Client: The target is bacterial small ribosomal subunit protein bS16: MLTIRLSRIGKKKKPYYRVVVIERTRPRDGRVKEAVGTYDPLKKPAEIKLDAERIKHWIGLGAQPSDTVRSFLRQQKIA

The starting nanobody, numbered sequentially, is: QVQLQESGGGLVQAGGSLRLSCAASGNIDSIVVMGWYRQAPGKERELVASILEGGLLYYADSVKGRFTISRDNAKNTVYLQMNSLKPEDTAVYYCAAEVALGDDDDDGEVLLEQYWGQGTQVTVSS

Computed backbone of the complex, before any changes:
């Protein structure tokens, strides 16, 4: 099942996130297909960067955005 | 590793207000997103509002201008102030958190896991 989710790549005191397309074959054992965005909560204002064309591509192939990613898409008027 | 306890639901007349609370405990420093969902009978659960680490807010179109999400970091509690309530707001409301559970692990990247509260009933009568 393809999903589009946040993952943390920063530390608790320096949080930084990727938006990743991932296919899960088992719980906790997903492999990233593509990084399609970032979320930087430490910027003012907090910064969302999304690759709209790649995200639309993966959604067209059946990838399911998480609710948080879906909220990002709505805020950026991508879907 | 995160527990969520909702409170504040109840019966209210249309046009009234309620304030929901969600207290988080456990690995609270790992919480990335807190939000409120609702599920009306026969409908799918829907995201109502969320607040992210960094302060980014989201509201569903159906509640914009009527509902306000806020966070008290000292109490590790998220609130949903619901004003101008309508019968169509009747639902079980769930608190949820997305949590980055893990150390800085071998790969340095941690997927987020979702945790749910037990739900609280909100009923809006005409």
């Amino acid at each position: 099942m393809l999903t589009i989710r946040l993952s943390r790549i920063g530390k608790k005191k320096k949080p930084y996130y990727r938006v990743v397309v991932i296919e899960r074959t088992r719980p906790r054992d997903g492999r990233v297909k593509e990084a399609v965005g970032t979320y930087d909560p430490l910027k003012k204002p907090a910064e969302i960067k999304l690759d709209a064309e790649r995200i639309k591509h993966w959604i067209g192939l059946g990838a399911q955005p998480s609710d948080t990613v879906r909220s990002f898409l709505r805020q950026q008027k991508i879907a | 590793q995160v527990q969520l306890q909702e409170s504040g639901g109840g019966l209210v007349q249309a046009g009234g207000s309620l304030r929901l609370s969600c207290a988080a405990s456990g690995n609270i420093d790992s919480i990335v997103v807190m939000g409120w969902y609702r599920q009306a009978p026969g409908k799918e659960r829907e995201l109502v509002a969320s607040i992210l680490e960094g302060g980014l807010l989201y509201y569903a179109d159906s509640v914009k201008g009527r509902f306000t999400i806020s966070r008290d970091n000292a109490k590790n509690t998220v609130y949903l102030q619901m004003n101008s309530l309508k019968p169509e707001d009747t639902a079980v409301y769930y608190c949820a958190a997305e949590v980055a559970l893990g150390d800085d692990d071998d790969d340095g990247e941690v997927l987020l896991e979702q945790y749910w509260g037990q739900g609280t009933q909100v009923t809006v009568s005409s």

Consultant: All structures and binding effects discussed here are predictions, not measurements.

Client: Does mutating the binder's serine 30 to glycine and leucine 56 to arginine weaken or strengthen binding?

Consultant: It greatly weakens predicted binding, leaving no reliable pose. Ser30 only grazes the target, but Leu56 in CDR2 rests against target Tyr39, Ile48 and Phe72, a hydrophobic patch that probably resists a charge.

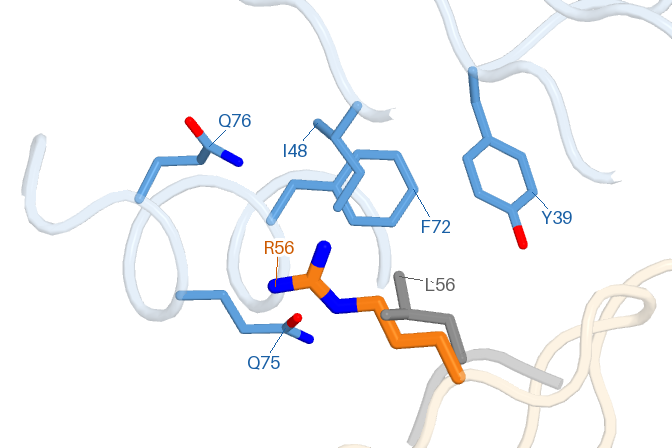
Leucine 56 to arginine near target Tyr39, Ile48 and Phe72, with the old side chain gray, the new orange and the target blue. In every panel, a dashed line is a polar contact in that particular model; the text goes by what most predictions agree on, which may be fewer bonds.

Client: Do valine 32 to aspartate, glutamate 53 to valine and glycine 54 to phenylalanine weaken the interaction?

Consultant: Yes, severely, and no convincing complex is predicted. Binder Val32 lies against target Tyr17 and Glu53 hydrogen-bonds to it, so the mutations may spoil both contacts.

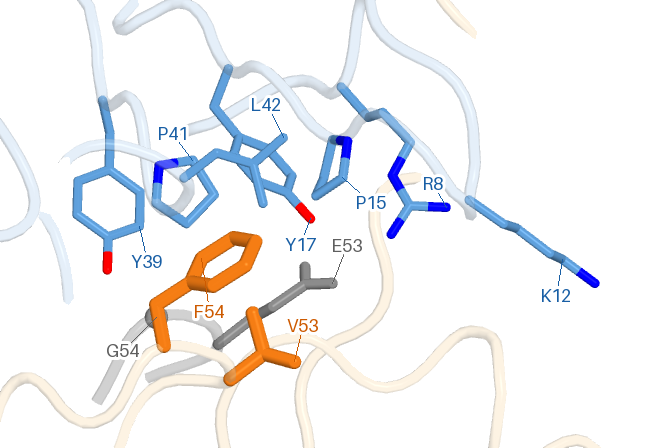
Glutamate 53 to valine and glycine 54 to phenylalanine near target Pro15, Tyr17 and Tyr39.

Client: With glycine 54 to valine, tyrosine 58 to asparagine and alanine 100 to glutamate, is the binder stronger or weaker?

Consultant: Much weaker in prediction, with its placement uncertain. Asparagine may be too short to replace Tyr58 against target Ser71, Arg74 and Gln75, but any of the three could be responsible.

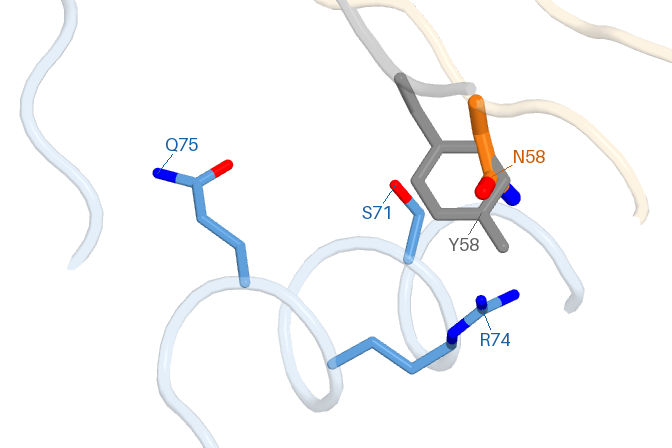
Tyrosine 58 to asparagine near target Ser71, Arg74 and Gln75.

Client: Say whether tyrosine 58 to glutamine alone hurts or helps.

Consultant: It hurts predicted binding. Glutamine hydrogen-bonds to target Ser71 but loses Arg74 and Gln75, suggesting that this helix prefers a ring's broad surface.

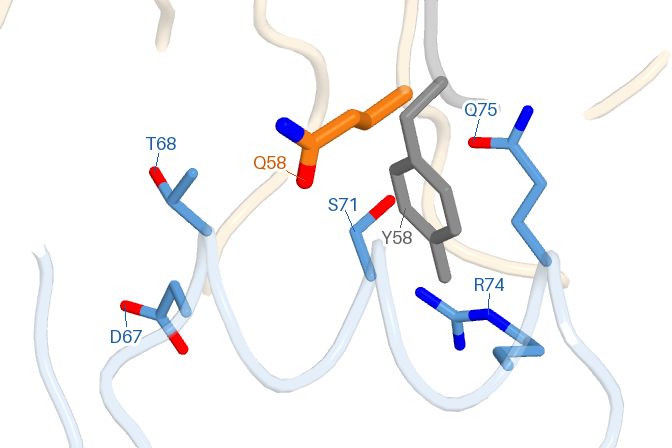
Tyrosine 58 to glutamine beside target Ser71, Arg74 and Gln75.

Client: How do leucine 56 to isoleucine and glutamine 114 to lysine affect the favourability of binding?

Consultant: Computed favourability goes up, and this mutant becomes the baseline. Gln114 in CDR3 has no steady partner, whereas lysine forms a salt bridge with target Asp67. Ile56 stays on the hydrophobic patch, trading target Phe72 for Ala46. Either mutation could contribute.

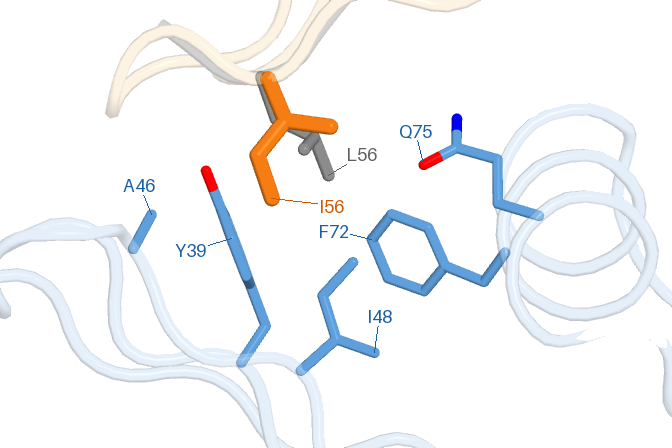
Leucine 56 to isoleucine near target Tyr39, Ala46 and Ile48.

Client: Do valine 33 to arginine, glutamate 53 to glycine and glutamate 109 to tryptophan weaken the interaction?

Consultant: Yes, the modelled interaction is far weaker, without a dependable pose. Tryptophan cannot reproduce Glu109's salt bridge to target Arg18, and glycine has no side chain to reach target Tyr17. Both losses plausibly matter.

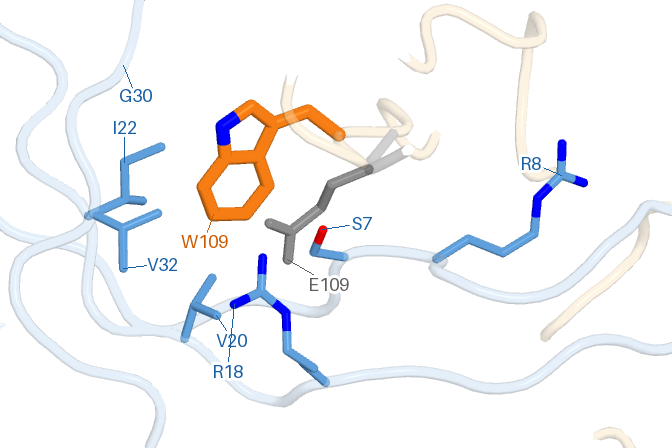
Glutamate 109 to tryptophan near target Ser7 and Arg18.

Client: Would serine 30 to glycine with isoleucine 56 to leucine make a stronger or weaker binder?

Consultant: Neither; predicted binding is comparable, so the baseline stays. Leu56 regains target Phe72 in place of Ala46, and Gly30 drops a faint contact with target Lys12. This hints that Lys114 supplies the earlier gain, and that arginine is the first mutant's problem.

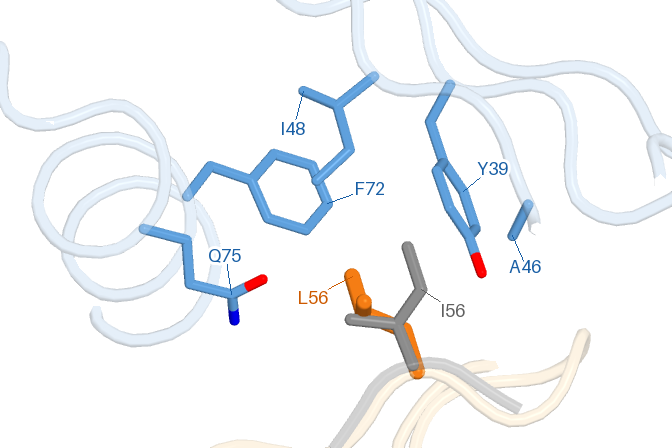
Isoleucine 56 to leucine near target Ala46, Ile48 and Phe72.

Client: Say whether valine 33 to glutamate, aspartate 104 to glutamate and leucine 112 to phenylalanine hurt or help.

Consultant: They hurt badly, with no trustworthy pose predicted. In the baseline, Val33 skims target Thr68, Asp104 meets target Lys11, and Leu112 sits against target Leu6. These contacts don't single out a cause.

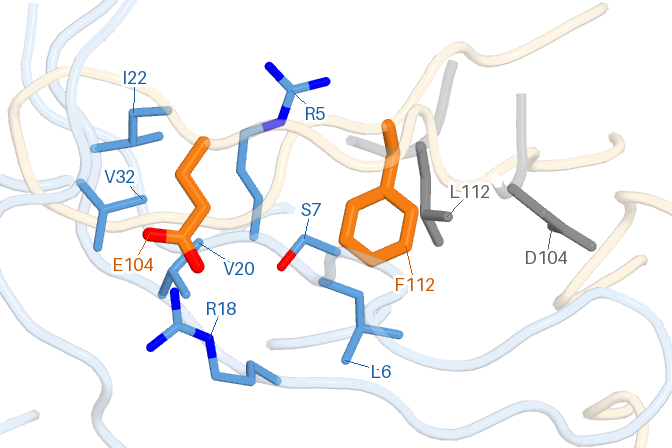
Leucine 112 to phenylalanine and aspartate 104 to glutamate, with target Arg5, Leu6 and Ser7.

Client: How is favourability affected by isoleucine 56 to leucine, leucine 57 to threonine and glutamate 109 to proline?

Consultant: It drops steeply in the prediction, and the pose is unresolved. Leu56 appears tolerated, so proline is a likelier culprit: it removes the charge facing target Arg18 and may distort CDR3. Replacing Leu57, whose backbone bonds to target Gln75, could also matter.

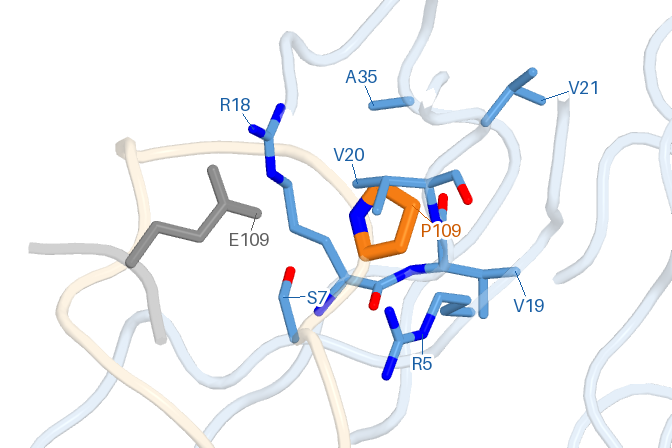
Glutamate 109 to proline near target Ser7 and Arg18.

Client: Does leucine 112 to phenylalanine alone weaken the interaction?

Consultant: Yes, drastically, with no credible complex modelled. Leu112 touches target Leu6 while its backbone hydrogen-bonds to target Arg5. A bulkier ring may push CDR3 off that strand, which could also explain the earlier mutant containing it.

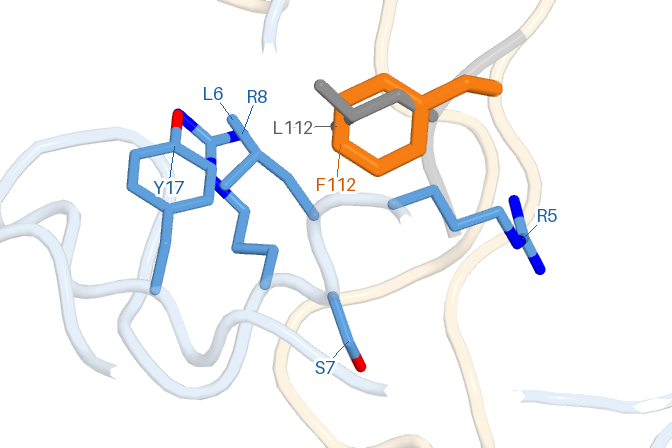
Leucine 112 to phenylalanine beside target Arg5, Leu6 and Ser7.

Client: Would you call the binder stronger or weaker with tyrosine 58 to phenylalanine?

Consultant: Stronger, as predicted, and it becomes the baseline. The hydrogen bond to target Arg74 goes, but the ring now settles against target Ser71, Phe72 and Gln75. Alongside the glutamine result, this suggests the ring matters more than hydrogen bonding.

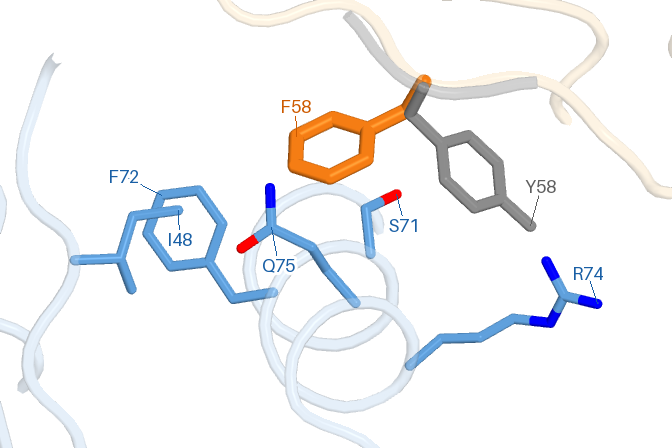
Tyrosine 58 to phenylalanine near target Ser71, Phe72 and Gln75.

Client: Say whether leucine 52 to phenylalanine, glycine 54 to phenylalanine and isoleucine 56 to valine hurt or help.

Consultant: They hurt modelled binding greatly. The new rings reach target Thr68 and Leu42, but Val56 loses target Ile48, and binder Glu53 loses target Pro15 and its backbone bond to Tyr39. The added bulk may unseat CDR2.

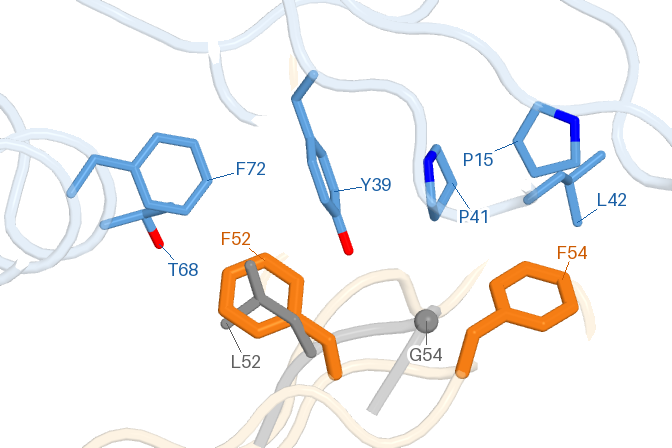
Leucine 52 and glycine 54 to phenylalanine near target Tyr39, Leu42 and Thr68.

Client: What happens to favourability with glutamate 53 to aspartate and glycine 108 to glutamate?

Consultant: Predicted favourability falls sharply, and no clear pose emerges. Aspartate shortens the side chain reaching target Tyr17, while replacing Gly108, near target Arg8, may restrict how CDR3 bends. This mutant cannot separate the two.

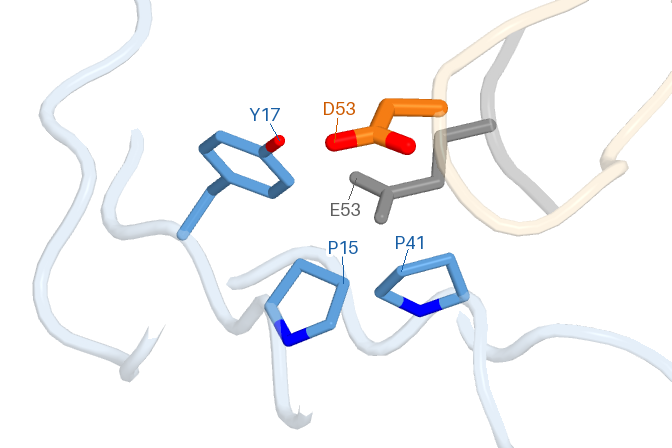
Glutamate 53 to aspartate near target Pro15, Tyr17 and Pro41.

Client: Does glutamate 53 to lysine weaken or strengthen binding?

Consultant: It weakens computed binding greatly. The binder adopts a different pose, with Lys53 bonding to the backbone of target Val32 and Ala35 instead of contacting Tyr17 and Tyr39. The original site apparently disfavors the reversed charge.

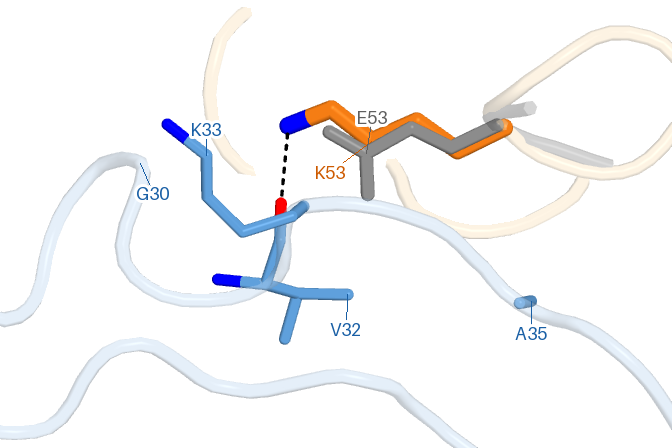
Glutamate 53 to lysine with target Val32 and Ala35.

Client: Do isoleucine 28 to threonine, methionine 34 to valine and glutamate 53 to aspartate weaken the interaction?

Consultant: No, the predicted interaction tightens, giving a new baseline. Asp53 gives up target Pro15 but hydrogen-bonds to Tyr17 and Tyr39 and leans on Pro41, while binder Gly54 gains a backbone bond to target Tyr39. Positions 28 and 34 make no steady target contact but may reshape CDR1, so the credit remains unassigned. Since aspartate fits here, Glu108 looks more suspect in the earlier pair.

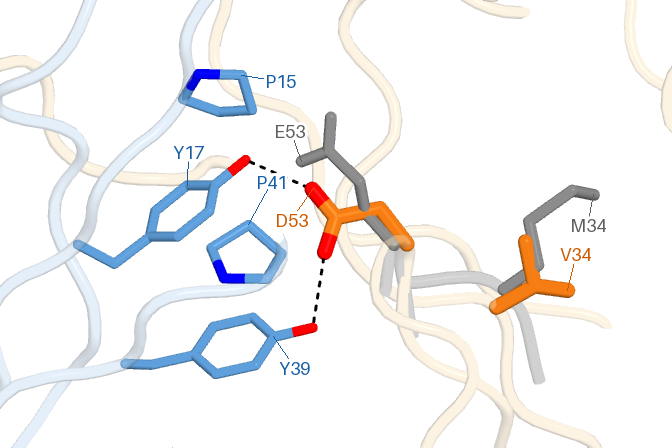
Glutamate 53 to aspartate and methionine 34 to valine, with target Tyr17, Tyr39 and Pro41.

Client: With phenylalanine 58 to glutamine and leucine 112 to tryptophan, is the binder stronger or weaker?

Consultant: Far weaker in prediction, and differently placed. Gln58 leaves the target helix for Thr38 and Lys49, while Trp112 shifts from target Arg5 and Leu6 toward Ile9, Arg18 and Val20. Both mutations resemble earlier unfavorable ones, so both probably contribute.

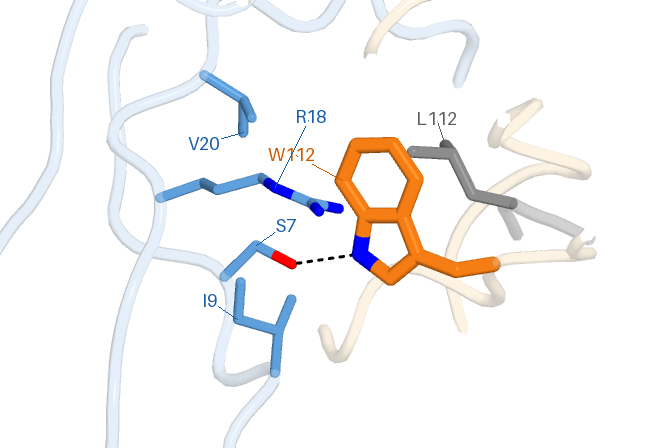
Leucine 112 to tryptophan near target Ile9, Arg18 and Val20.

Client: Which design is best overall?

Consultant: The baseline carrying Thr28, Val34, Asp53, Ile56, Phe58 and Lys114, predicted to bind far better than the start: QVQLQESGGGLVQAGGSLRLSCAASGNTDSIVVVGWYRQAPGKERELVASILDGGILFYADSVKGRFTISRDNAKNTVYLQMNSLKPEDTAVYYCAAEVALGDDDDDGEVLLEKYWGQGTQVTVSS

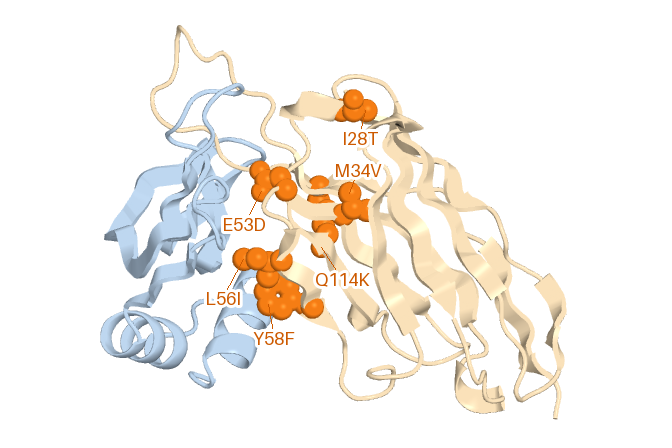
The final complex, with the target pale blue, the binder pale orange and mutated side chains as orange spheres.

Client: What does this target want from a binder?

Consultant: In CDR2, the predictions favor an acidic residue at 53 facing target Tyr17, isoleucine or leucine at 56 against target Ile48, and phenylalanine at 58 on the helix. In CDR3, they favor keeping Glu109 paired with target Arg18 and Leu112 along the strand at target Leu6, and probably lysine at 114 opposite target Asp67. Binder Tyr37, Glu98 and Val110 also supply hydrogen bonds, but remain untested.

The predictions argue against lysine at 53, glutamine at 58 and aromatic bulk at 112. Less certainly, because these mutations come in combinations, they discourage charge at 33 or 56 and replacing the glycines at 54 and 108.